Fitting a minibinder to a PAS domain from Ferrovibrio

The chemical problem at this site is that oily and charged groups share one surface. Leucines, isoleucines and prolines offer something to bury, but they lie among arginines, small polar side chains and backbone groups that need either water or a partner. The target is a PAS domain-containing protein from Ferrovibrio sp., and the binder is a helical minibinder of 82 residues. Every structure and outcome here comes from a prediction model, and no binding has been measured.

Target sequence: MIETTPERPRIQERPAPEDLLLQDLLAYWQSKIGPDGRLPSRSDIDPAERTHLLPYLFLIDVESGTGPQPAYRVRLLGTAQSVIYNGSFAGQTIDQMMGSKATLFRHAFDQVRLRRGPVGYAGKLIWWFGKEWIDFESIQMPLAGDGENVDMIIGAAVFSIMGRKWG

Starting binder: MSFEEIFEKAKELYEQNPNRAVAYLFYNLDDPEEIVRMFELLLDVVKDDPERIEKLAELFMKYGTEEETEAIRAALRRFLGR

The predicted pose of the binder on its target:
Amino acid sequence: MIETTPERPRIQERPAPEDLLLQDLLAYWQSKIGPDGRLPSRSDIDPAERTHLLPYLFLIDVESGTGPQPAYRVRLLGTAQSVIYNGSFAGQTIDQMMGSKATLFRHAFDQVRLRRGPVGYAGKLIWWFGKEWIDFESIQMPLAGDGENVDMIIGAAVFSIMGRKWG
Amino acid sequence: MSFEEIFEKAKELYEQNPNRAVAYLFYNLDDPEEIVRMFELLLDVVKDDPERIEKLAELFMKYGTEEETEAIRAALRRFLGR
């Protein structure tokens, strides 16, 4: 029993991304915030202005249910993501997609929704058995159709093996 | 953006990078009927090249929900049966 200790983090929050693609997405999203802090809607983000980001992009619907916590549903998963997860997953909830590892994603998405601002992470791919040595970095930002109530999360993730980008 | 504007942009992107074009479509379209219609329009664009037809279908199925993938498969069958 020499595996990880409960206190050894393999994922750390990184609100200022180091990867250039992630920096570009974050800056683009920031440029769409209204003068009074109004959150951008999905339609305010035009991927035609940044087509090189599309393979790395993901969209998550924030679904208000009857319970105290929303459901998070995959709306779009770029091929850089789907290669890692070996699947398309559009239309599935994060619970359906990630199974026992869903808590990690729900916590991250909860932070985006509750903070109403960007949340980023970097570390090891600890949610995919047998591939925990792969490095990742991600950034996620809220979207709101009405400018106020977060109804979608837009983000991107990049993955690397021994310093070389994968996907 | 209108359906027609999305199609024209996706068509431009498709010549550069098919993956980006299909991702662009799925970003902008919510309705499975519109997604299937877009697939049919792009099939007509690539109809003379079997490898491009196969790639287009593969990408739409990769990005689509289970429901959309079934509809895409059906649309492809109709297209190939002609």

At the outset, the binder's second helix lies along the target's Pro47, Ala48, Thr51 and Leu54. Just beyond that helix, binder Asp30 forms salt bridges with target Arg42 and Arg75, while the fourth helix meets target Gly78 and Thr79. Each round makes replacements in the best binder so far, the template, and is judged against it.

We begin with Val22 to Ala, at a second-helix position with no lasting target contact. The binder bearing it is predicted to underperform the template. Alanine makes no steady contact either, and binder Arg20 even gains a hydrogen bond to target Thr51, so the interface does not explain the loss. Perhaps valine supports the binder's own fold.

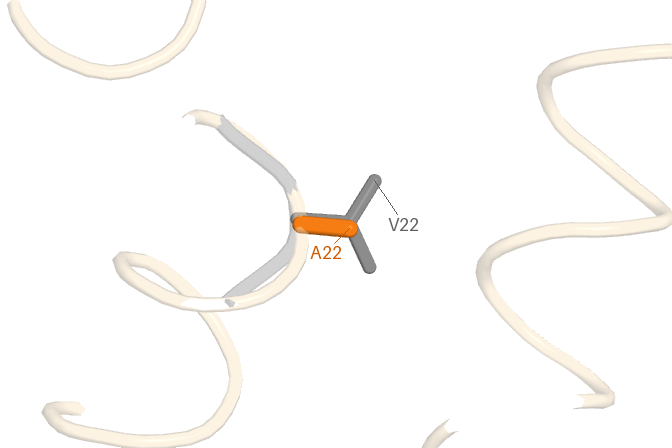
Val22 to Ala, with no target residue near enough to draw; in the close-ups the old side chain is gray, the new one orange and target residues blue. Only one of the repeated predictions is pictured each time, with dashes for its possible hydrogen bonds; the text goes by what most predictions agree on, which may be fewer bonds.

Next is Asn19 to Asp, near the start of the second helix, where the asparagine rests against target Thr79 and hydrogen-bonds to it. In the model, this seems to help binding, and it enters the template. Aspartate stays against Thr79, though without the hydrogen bond in this structure, and binder Tyr27 gains contact with target Leu76. A negative charge often stabilizes the start of a helix, which may be the benefit.

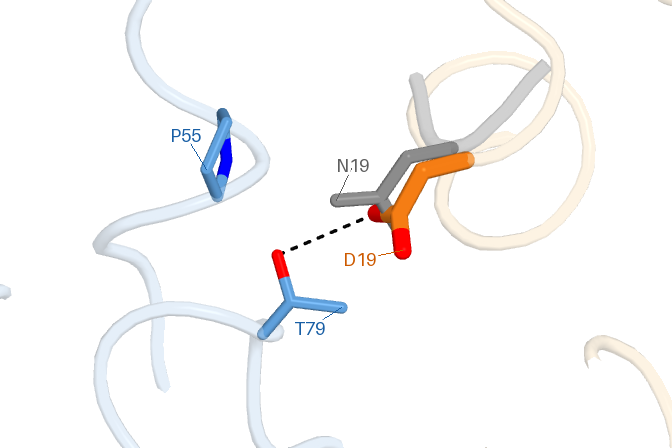
Asn19 to Asp, with target Pro55 and Thr79.

The third round pairs Arg20 to Trp with Tyr27 to Phe. The arginine lies against target Thr51 and His52. The tyrosine sits among target Arg42, Ile45, Pro47, Leu59 and Leu76, hydrogen-bonding to the backbone of Arg42 and Ile45. Where both replacements are made, predicted affinity climbs, and both are carried forward. Trp20 covers target Thr51, Leu54 and Pro55, while Phe27 gives up the hydroxyl's bonds and adds contact with target Ile154. Both plausibly suit their largely nonpolar surroundings, but the credit cannot be divided.

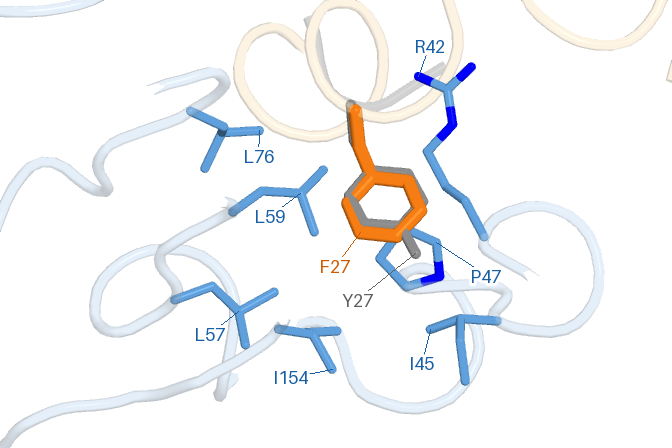
Tyr27 to Phe, with target Arg42, Ile45, Pro47, Leu59, Leu76 and Ile154.

Leu29 to Arg alters the loop after the second helix, where the leucine's backbone hydrogen-bonds to target Arg75. With arginine included, the binder is expected to track the template closely, and leucine stays. Arg29 adds hydrogen bonds to target Arg42 and the Arg75 backbone, but brings its positive charge close to that of Arg75. The effects may cancel.

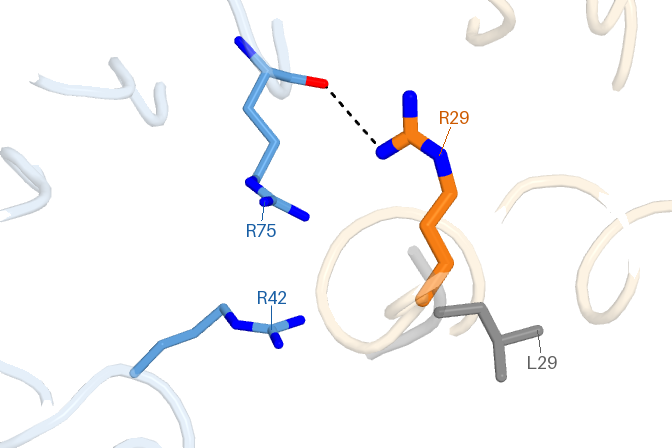
Leu29 to Arg, with target Arg42 and Arg75.

Now Trp20 to Thr comes with Thr65 to Phe. The tryptophan spans target Thr51, Leu54 and Pro55, and the loop threonine touches target Ala90. Computationally, this binder compares very unfavorably with the template. Thr20 reaches only Thr51. Phe65 spreads over target Arg75, Ala90 and Gly91, but binder Tyr63 leaves target Gly78 and Thr79. Lost cover at position 20 and crowding at 65 are both plausible causes.

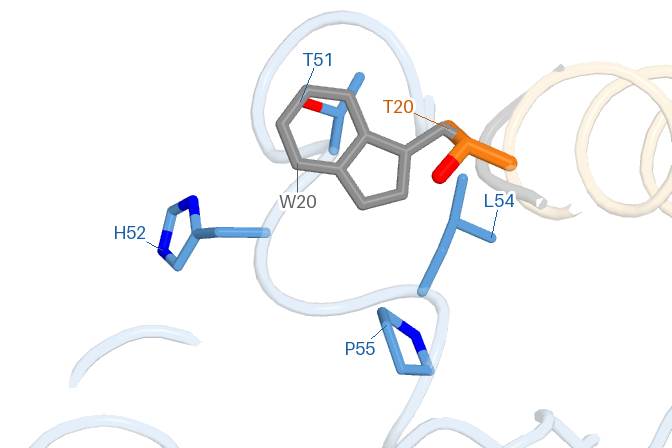
Trp20 to Thr, with target Thr51, His52, Leu54 and Pro55.

The sixth round combines Phe27 to Trp, in the pocket lined by target Ile45, Leu59 and Ile154, with Lys62 to His, in the fourth helix, where the backbone bonds to target Ser88. The resulting binder is predicted to fall short of the template. Trp27 keeps the pocket contacts, although its backbone bond moves from target Arg42 to Arg75. His62 adds hydrogen bonds to target Ser82 and the Leu77 backbone, while binder Lys9 leaves target Ala48. The contacts single out neither replacement.

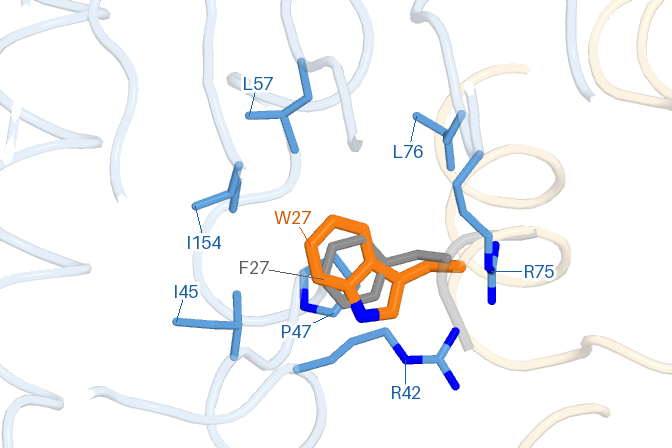
Phe27 to Trp, with target Arg42, Ile45, Pro47, Arg75, Leu76 and Ile154.

Phe27 to Trp appears again in that pocket, now with Asp19 to Pro. In the current template, the aspartate both touches and hydrogen-bonds to target Thr79. The pair seems to hurt predicted binding badly, and the model cannot place the binder reliably. Since Trp27 allowed a definite complex in the previous round, suspicion falls on the proline, which cannot replace aspartate's side-chain bond, though it is not tested alone.

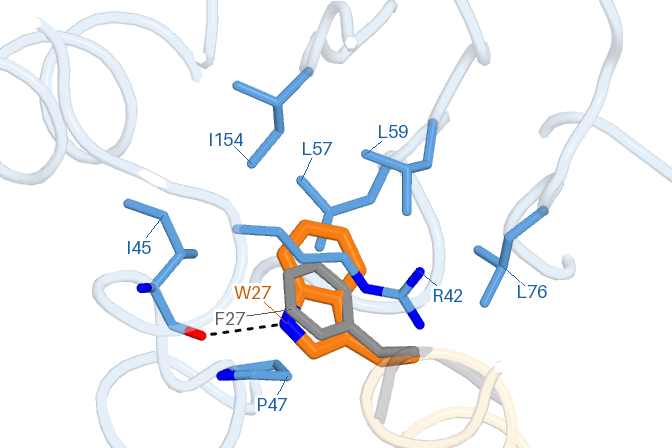
Phe27 to Trp, with target Arg42, Ile45, Pro47, Leu59, Leu76 and Ile154.

Tyr24 to Phe and Leu29 to Ala follow together. The tyrosine lies over target Pro47 and Ala48, and the leucine's backbone bonds to target Arg75. With these replacements, modelled affinity slips. All those contacts survive, and binder Lys9 gains a salt bridge to target Asp46, so the contacts leave the decline unexplained.

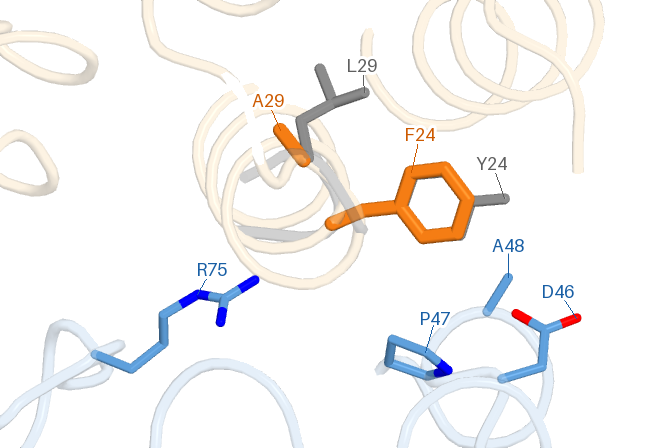
Tyr24 to Phe and Leu29 to Ala, with target Asp46, Pro47, Ala48 and Arg75.

Gly64 to Phe changes a loop residue just after the fourth helix that only grazes target Ala90. As long as the phenylalanine is present, the binder is expected to trail the template by a wide margin. No trustworthy arrangement of the complex emerges. Glycine can adopt backbone angles that other residues resist, and this turn may need them.

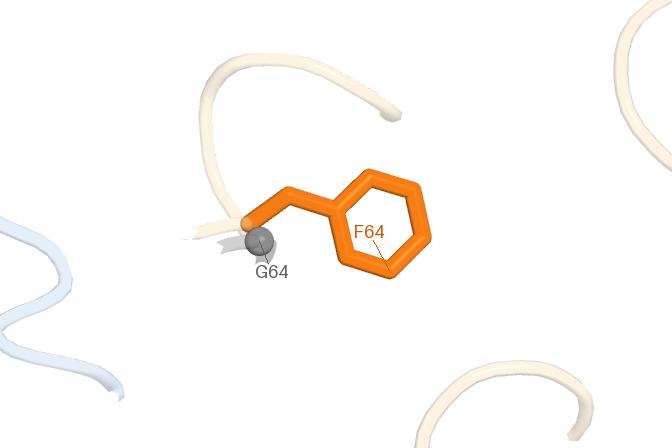
Gly64 to Phe, with no target residue near enough to draw.

Phe26 to Trp enlarges a second-helix residue that brushes target Arg75 and Leu76. The computed binding is far less favorable than the template's. Tryptophan makes the same faint contacts, while binder Tyr63 loses touch with target Gly78. That is little to explain so large a fall; the bigger ring may disturb the packing between the binder's helices.

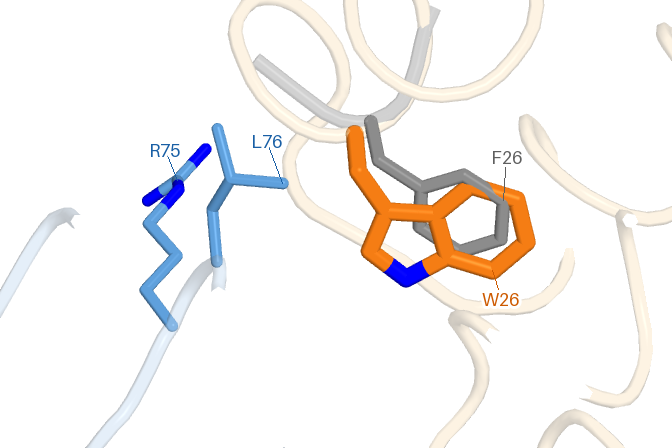
Phe26 to Trp, with target Arg75 and Leu76.

Asp19 to Ser revisits the residue bonded to target Thr79. The binder bearing serine is predicted to do worse than the template. Serine scarcely reaches Thr79, binder Trp20 loses target Pro55, and binder Tyr63 loses target Gly78. A shorter, uncharged side chain apparently holds this edge of the interface less well.

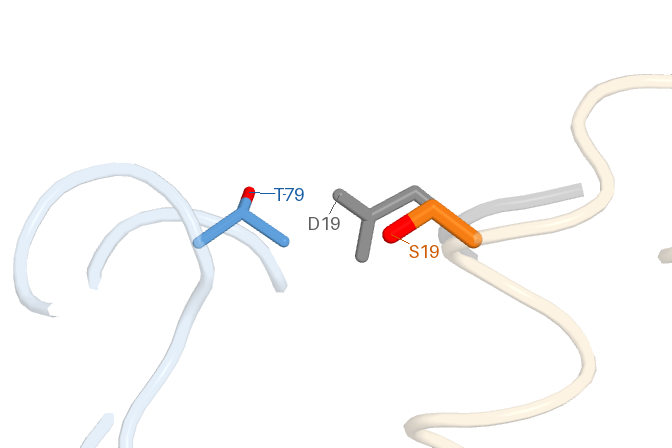
Asp19 to Ser, with target Thr79.

Met61 to Thr falls in the fourth helix, where methionine has only a glancing contact with target Ser88. It seems neutral for predicted binding, and methionine is retained. Threonine is just as marginal a partner for Ser88, which suggests that the interface asks little of this side chain.

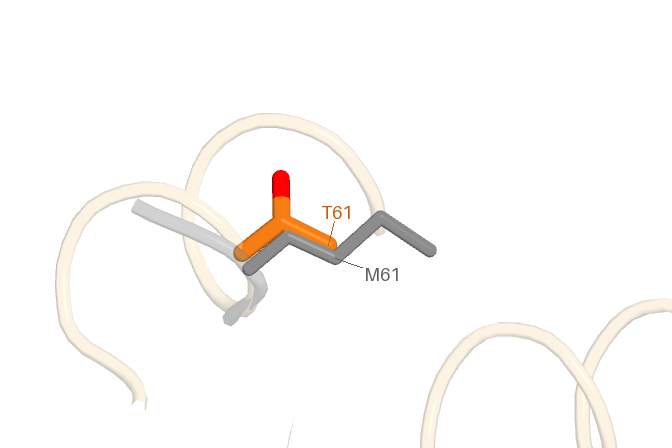
Met61 to Thr, with no target residue near enough to draw.

Tyr24 to Pro replaces the ring over target Pro47 and Ala48. Here the predicted affinity drops steeply. Proline touches target Ala48 and Leu54 but not Pro47. Binder Glu68 gains a salt bridge to target Arg75, yet Asp19 leaves target Thr79 and Trp20 leaves target Pro55. Proline lacks the amide hydrogen needed in mid-helix, so it probably distorts the binder's main contact helix.

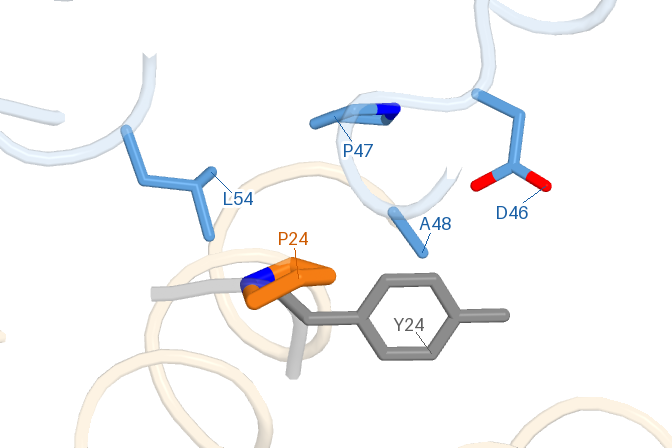
Tyr24 to Pro, with target Asp46, Pro47, Ala48 and Leu54.

Asp19 to Leu is then combined with Gly64 to Tyr, changing the partner of target Thr79 and the glycine skimming target Ala90. With both included, the binder is expected to lag far behind the template, and its position on the target becomes uncertain. An aromatic ring at 64 did this by itself earlier, so the leucine's share is unknown.

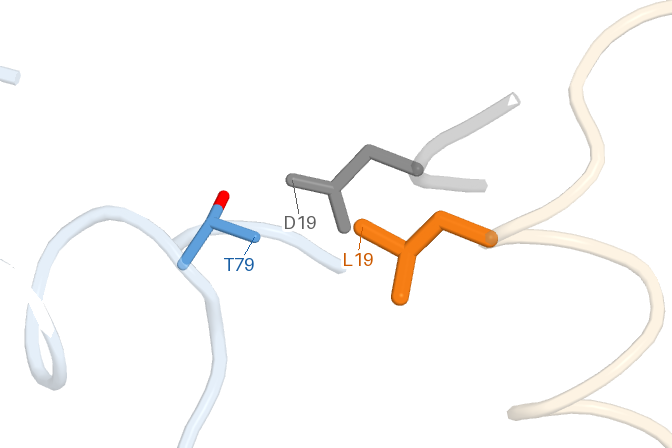
Asp19 to Leu, with target Thr79.

Lys62 to His returns alongside Tyr63 to Val. The lysine's backbone bonds to target Ser88, and the tyrosine lies against target Gly78 and Thr79. Computationally, this binder fares much worse than the template. His62 keeps the backbone bond and adds one to target Ser82, but Val63 makes only faint contact with target Leu76, Ser88 and Ala90. Losing the ring is a likely cause, although the histidine may contribute.

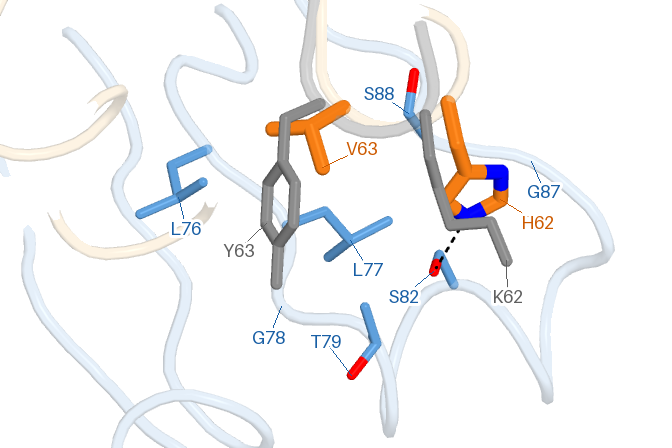
Tyr63 to Val and Lys62 to His, with target Leu76, Gly78, Thr79, Ser82 and Ser88.

Tyr63 to Glu changes only the ring over target Gly78 and Thr79. The binder bearing it is predicted to underperform the template severely. Glutamate merely skims the target from Leu76 to Thr79 and at Ala90, and binder Asp19 loses its hydrogen bond to Thr79. A glycine leaves flat backbone exposed, which probably suits a ring far better than a carboxylate that is costly to take out of water.

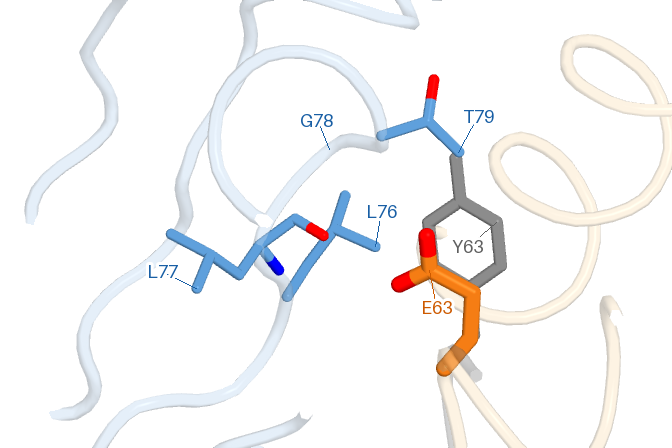
Tyr63 to Glu, with target Leu76, Leu77, Gly78 and Thr79.

Tyr63 to Ile puts a branched hydrocarbon in place of the same ring over target Gly78 and Thr79. In the model, it seems to hurt binding. Isoleucine holds Thr79 but not Gly78, while binder Lys62 gains contact with target Ser82 and Gly64 a backbone bond to target Ser88. The loss is milder than with glutamate, suggesting that nonpolar bulk supplies part of what the ring offers.

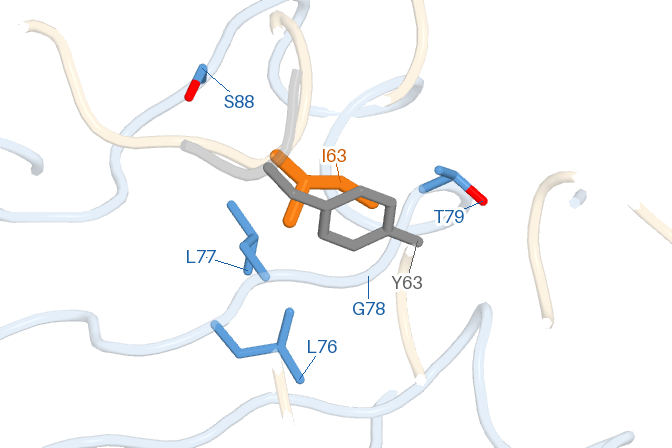
Tyr63 to Ile, with target Leu76, Gly78, Thr79 and Ser88.

The best design overall is the template from the third round, carrying Asn19 to Asp, Arg20 to Trp and Tyr27 to Phe. It is predicted to bind far better than the starting binder, with a confidently modelled interface.

Final binder: MSFEEIFEKAKELYEQNPDWAVAYLFFNLDDPEEIVRMFELLLDVVKDDPERIEKLAELFMKYGTEEETEAIRAALRRFLGR

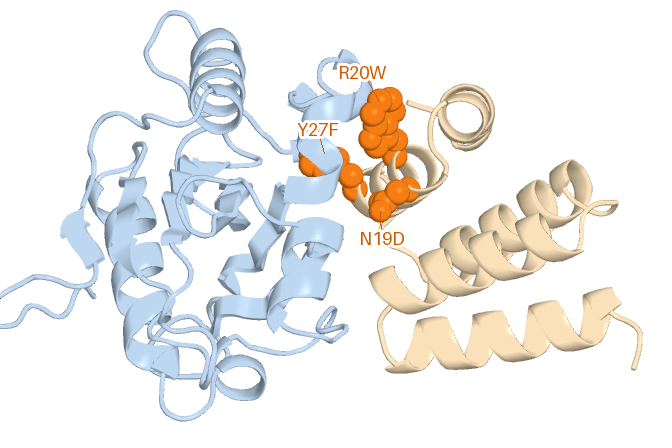
The final complex, with the target pale blue, the binder pale orange and the side chains that differ from the start as orange spheres.

For this target, the predictions favor a row of aromatic side chains on the binder's intact second helix: Trp20 over target Thr51, Leu54 and Pro55, Tyr24 over Pro47 and Ala48, and Phe27 in the pocket of Ile45, Leu59, Leu76 and Ile154. The preferences at 20 and 27 rest on paired replacements. On the fourth helix, they favor the ring of Tyr63 against target Gly78 and Thr79. At the polar edges, the best model has binder Asp19 beside target Thr79 and Asp30, never varied, bridging target Arg42 and Arg75.

Binder positions 29 and 61 tolerate the single replacements tried, without predicted gain. The predictions argue against proline within the second helix, a smaller or charged residue at 63, and a large ring in place of Gly64. They also favor keeping Val22 and Phe26, which have little or no contact with the target but may hold the binder in shape.